# A minibinder for the ATP synthase epsilon chain

The target is the ATP synthase epsilon chain from Alphaproteobacteria.

Target sequence: MENKTNFELITPSQRMISQEVEMVVIPGSEGHFGVLPLHAHTLSTLNRGIVTLYESGSSIDNVIIDGGIADVTPSNCSILVERAENLNELKQSEIQNRLNNFKSKEKSFENPAEEKANSDEIDWLEFVLSKIKD

Starting binder: SVEEAEEELAEALAELLGEGEGESEELRELREAVAKGVEMVLSWRDRGVDEDYYADLVEQMIDIIRKFEEIRRQ

Every structure and effect described here comes from computational prediction rather than measurement.

## Helix 3 and the strand around target I10

The first design makes the replacement L57F in the binder's helix 3, where leucine packs against target I10. The variant is predicted to engage the target less strongly than the incumbent, here the starting binder. The ring reaches target I10 and R15, while binder K67 loses touch with target L43. A rigid ring may fit here less comfortably than leucine.

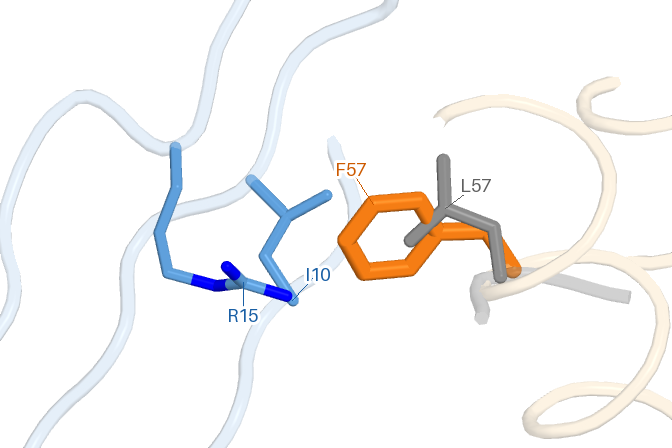
L57F beside target I10 and R15, with the old side chain gray, the new one orange and target residues blue. The close-ups each come from a single predicted structure, whose polar contacts are dashed; the text goes by what most predictions agree on, which may be fewer bonds.

The next design pairs D56Y with Q60F. Binder D56 grazes target R15, and Q60 hydrogen-bonds to target S78. Swap in both and the modelled binding ends up much like that of the incumbent, which stays. Both rings rest on target I10, and F60 also meets S78 and L80. The added packing may merely offset the lost polar interactions.

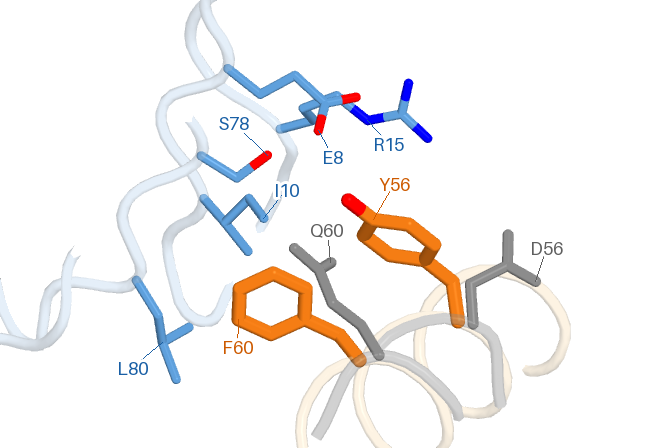
Q60F and D56Y with target E8, I10, R15, S78 and L80.

E29M and L57Y replace a glutamate that brushes target T45 and the leucine against I10. With these, the binder likely ranks far below the incumbent. No reliable placement emerges, so contacts cannot explain the loss, though it fits the idea that position 57 accommodates rings poorly.

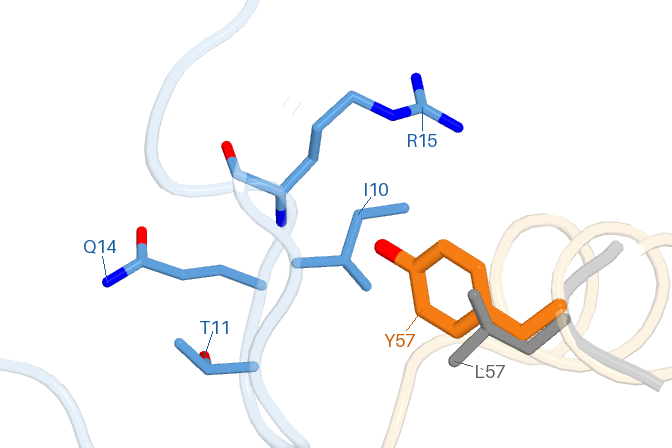
L57Y with target I10, T11, Q14 and R15.

## The loop around target P12 and the contact at T45

R47K comes with Y53F. Binder R47 lightly touches target P12, while Y53 hydrogen-bonds to the backbone of T11 and Q14 and lies against S13, Q14 and R15. This variant is computed to engage the target less strongly than the incumbent. K47 grazes target E82, and F53 packs against I10, Q14 and R15 without the hydrogen bonds. The missing hydroxyl may matter, but so may the lysine.

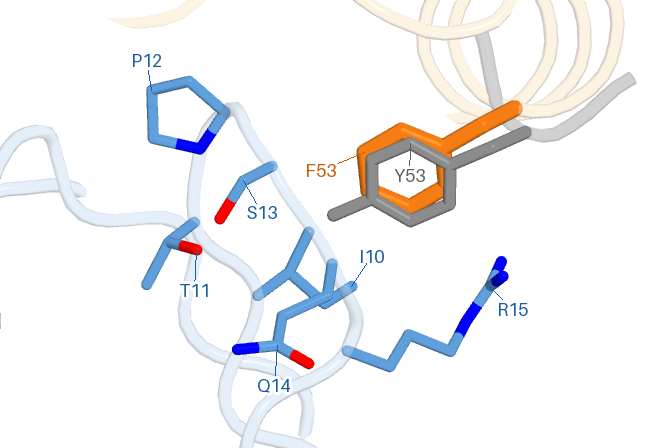
Y53F with target residues I10 through R15.

A33R and M40A alter helix 2, where A33 sits against target T45 and M40 against L80 and E82. Swap them in and the result is a weaker predicted binder. R33 packs against target T45 and I69 and hydrogen-bonds to the L46 backbone, and binder I64 gains target L80, but A40 only skims E82. Lost packing at position 40 may outweigh these gains.

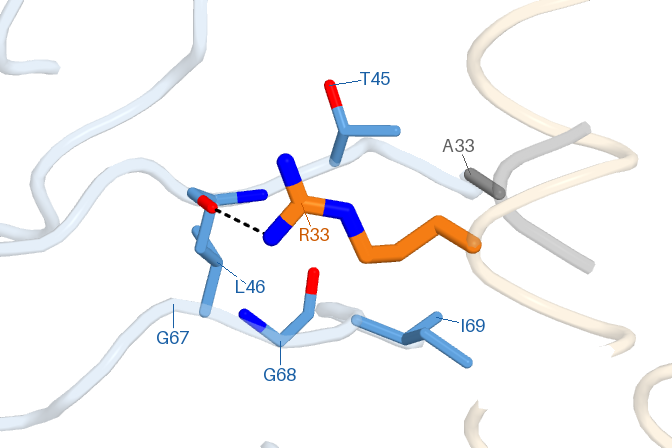
A33R with target T45, L46, G67, G68 and I69.

Another design combines E29R, at the glutamate near target T45, with Y53F, at the tyrosine bonded to the target backbone. With this pair, the binder likely ranks alongside the incumbent, which is retained. R29 brushes target E30 and T45, and F53 lies against I10, S13, Q14 and R15. The hydroxyl may be dispensable, or a positive charge near E30 may compensate for its loss.

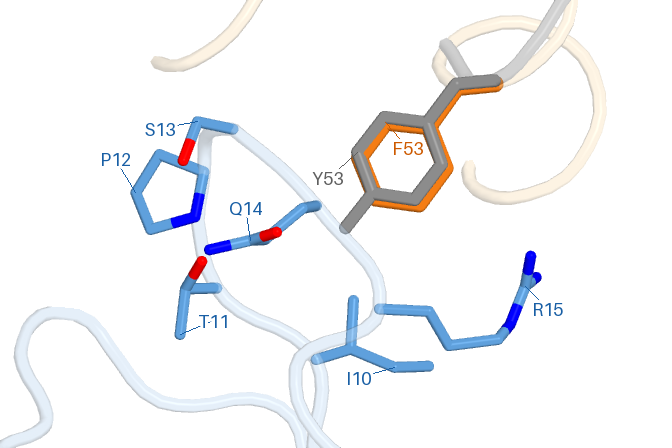
Y53F, from the design with E29R, beside target I10 through R15.

## The sheet around target D71 and L43

Q60F now accompanies D63Y. Binder Q60 hydrogen-bonds to target S78, and D63 has no lasting contact. The variant is predicted to engage the target more strongly than the incumbent, and takes its place with both replacements. F60 packs against target I10 and S78, Y63 both packs against and hydrogen-bonds to D71, and binder W44 gains target L80. Exchanging an acid for a hydrogen-bond donor plausibly suits the acidic D71, although neither replacement is tested alone.

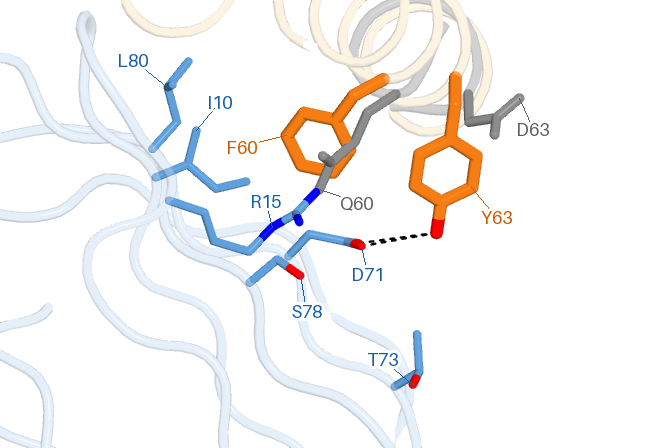
Q60F and D63Y with target I10, R15, D71, T73, S78 and L80.

F68M replaces a ring that only just reaches target L43. Swap it in and the binder ends up weaker in the model. Methionine does pack against L43, but binder A33 loses target T45. The ring may help hold the helices in position, which an added contact would not make up for.

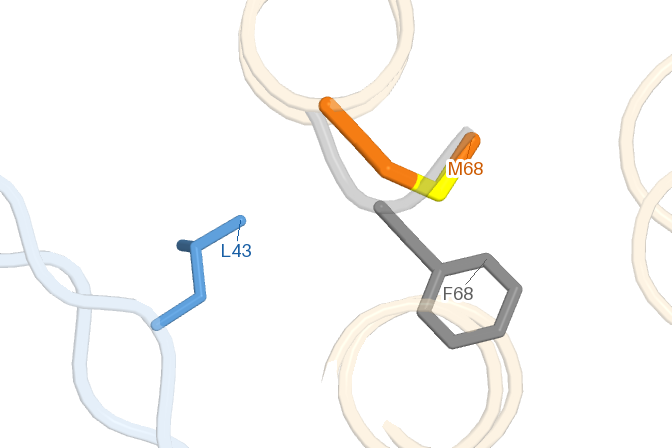
F68M beside target L43.

## Helix 2 at target P12 and E82

M40L replaces the methionine lying against target L80 and E82. With it, the binder likely ranks above the incumbent, and the leucine is carried forward. L40 packs against target P12 and E82. Binder W44 trades target T11 and L80 for S13, L57 gains P12, and I64 meets target I69 as V34 leaves it. Leucine, less flexible than methionine but still bulky and nonpolar, seems to seat the binder better against the P12 loop.

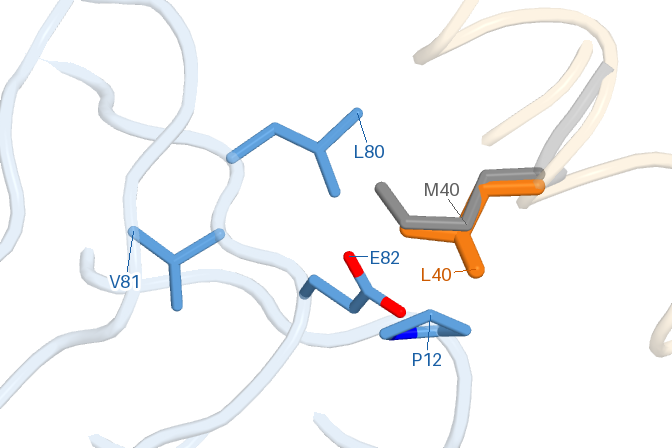
M40L with target P12, L80, V81 and E82.

## Along the strands and back to the P12 loop

Y63T and F68L replace the tyrosine bonded to target D71 and the ring near L43. The variant is expected to engage the target far less strongly than the incumbent. T63 makes no steady contact, and L68 merely grazes L43. Binder F60 and K67 now pack against D71, but K67 loses a hydrogen bond to the target's V72 backbone. Threonine is probably too short to stand in for tyrosine, and losing F68 may add to the cost.

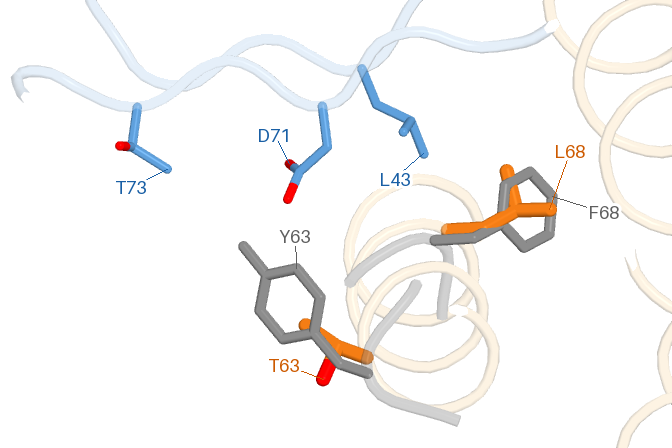
Y63T and F68L with target L43, D71 and T73.

A33V and Y53D change the alanine against target T45 and the tyrosine that now bonds to the backbone of T11, Q14 and R15. Swap in both and the binder ends up far weaker by prediction. The model finds no dependable arrangement. Aspartate lacks the ring's reach and surface, and valine may crowd T45, so either could be responsible.

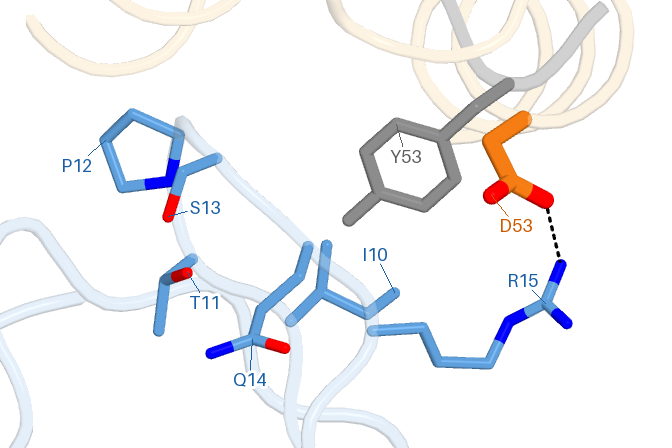
Y53D with target I10 through R15.

E26H comes with I64W. Binder E26 sits near the like-charged target E30, and I64 packs against L43, I69 and D71. With these replacements, the binder likely ranks far below the incumbent. Its position on the target becomes uncertain. Tryptophan may be too large for this enclosed site, masking any benefit from removing the repulsion.

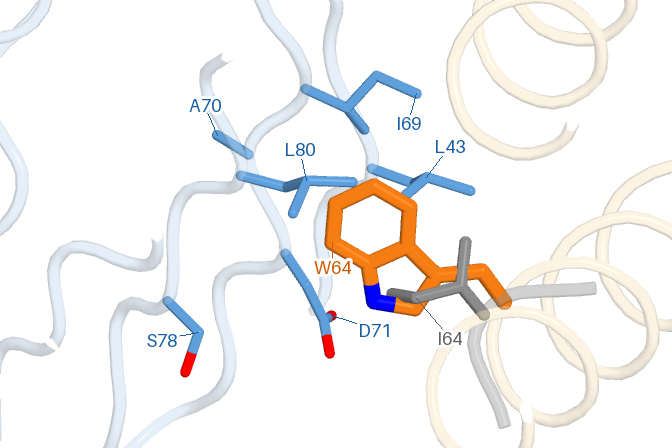
I64W with target L43, I69, A70, D71, S78 and L80.

G37V and Y53Q replace a glycine that skims target L80 and the tyrosine along the P12 loop. This variant is predicted to engage the target much less strongly than the incumbent, and no convincing complex forms. Glutamine can donate hydrogen bonds but offers no ring, while valine adds bulk where there may be no room. Their effects cannot be separated.

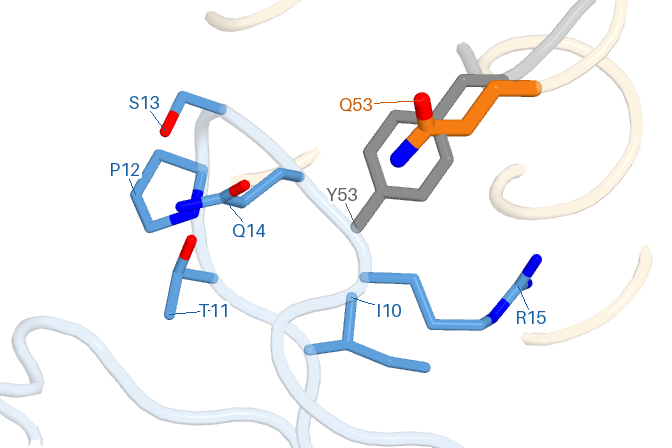
Y53Q with target I10 through R15.

A33L alone enlarges the side chain against target T45. Swap it in and the result is a far weaker computed binder, with no trustworthy placement. The site probably lacks room for a branched side chain. Arginine found a position here earlier, perhaps because its slender, flexible chain can bend away.

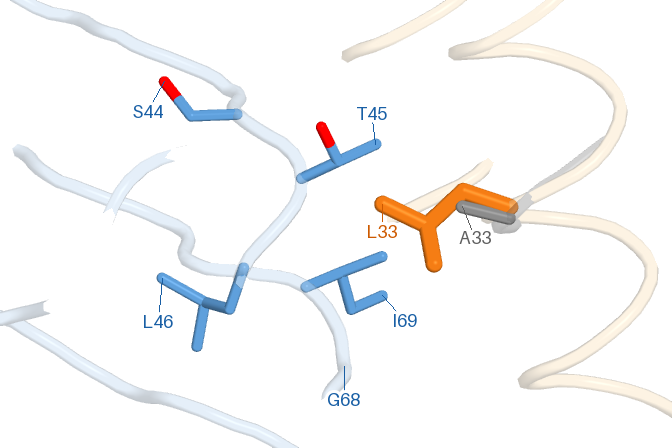
A33L, laid onto the earlier design's pose, with target S44, T45, L46, G68 and I69.

L40Y and V41T replace the leucine against target P12 and E82 and a valine that brushes L80. With them, the binder likely ranks below the incumbent. Y40 keeps both neighbors and hydrogen-bonds to E82, while T41 has no stable contact. Binder V34 and V49 gain target I69 and S13, but A33 loses T45 and Y53 loses its bond to the R15 backbone. The larger ring or the more polar threonine may shift the binder unfavorably.

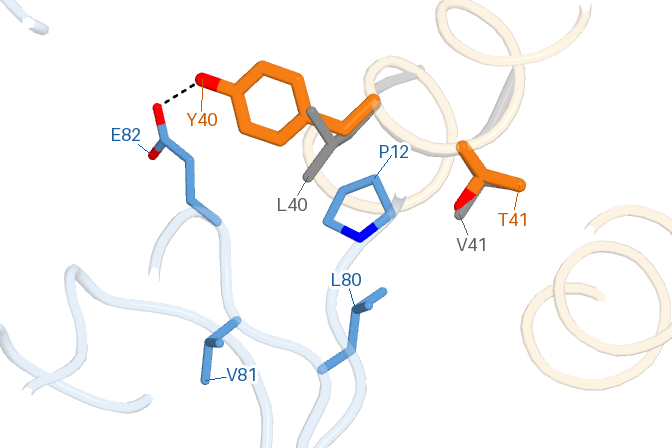
L40Y and V41T with target P12, L80, V81 and E82.

Y53R alone replaces the tyrosine that packs against target S13, Q14 and R15 and bonds to the nearby backbone. The variant is predicted to engage the target far less strongly than the incumbent, and the model cannot place it reliably. Arginine probably cannot reproduce the ring's packing, and its charge may be repelled by R15.

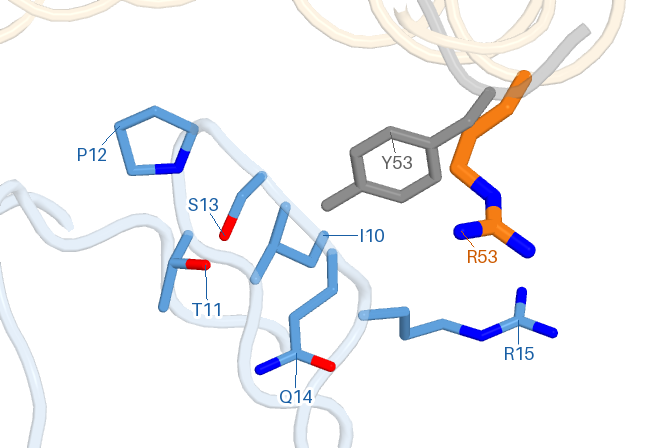
Y53R with target I10 through R15.

## What the target asks of a binder

The best design carries M40L, Q60F and D63Y, and is predicted to bind far better than the starting binder.

Final binder: SVEEAEEELAEALAELLGEGEGESEELRELREAVAKGVELVLSWRDRGVDEDYYADLVEFMIYIIRKFEEIRRQ

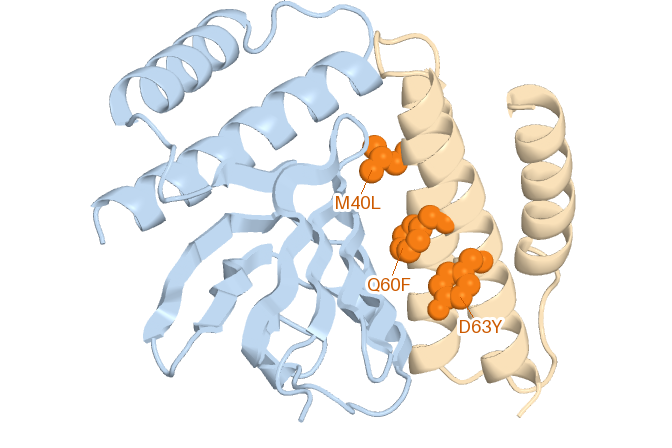
The final complex, with the target pale blue, the binder pale orange and side chains that differ from the start as orange spheres.

At the target's P12 loop, the predictions favor an aromatic residue at binder position 53, with tyrosine adding backbone hydrogen bonds, and leucines at 40 and 57 beside W44. Across the strands, they favor F60 against target I10 and S78 together with Y63 at D71, where binder K67 also forms a salt bridge. Aliphatic L30, I64 and I71 cover target L43. Position 33 fares best as alanine against target T45, and position 68 as phenylalanine despite its slight contact.

The clearest predicted losses come from arginine at 53, leucine at 33, phenylalanine at 57 and methionine at 68, each tested alone. Paired replacements also caution against other nonaromatic residues at 53, a short side chain at 63, added bulk at 37 or 64, and alanine or tyrosine at 40. Throughout, the predictions favor side chains that fit their sites over those that simply add contacts.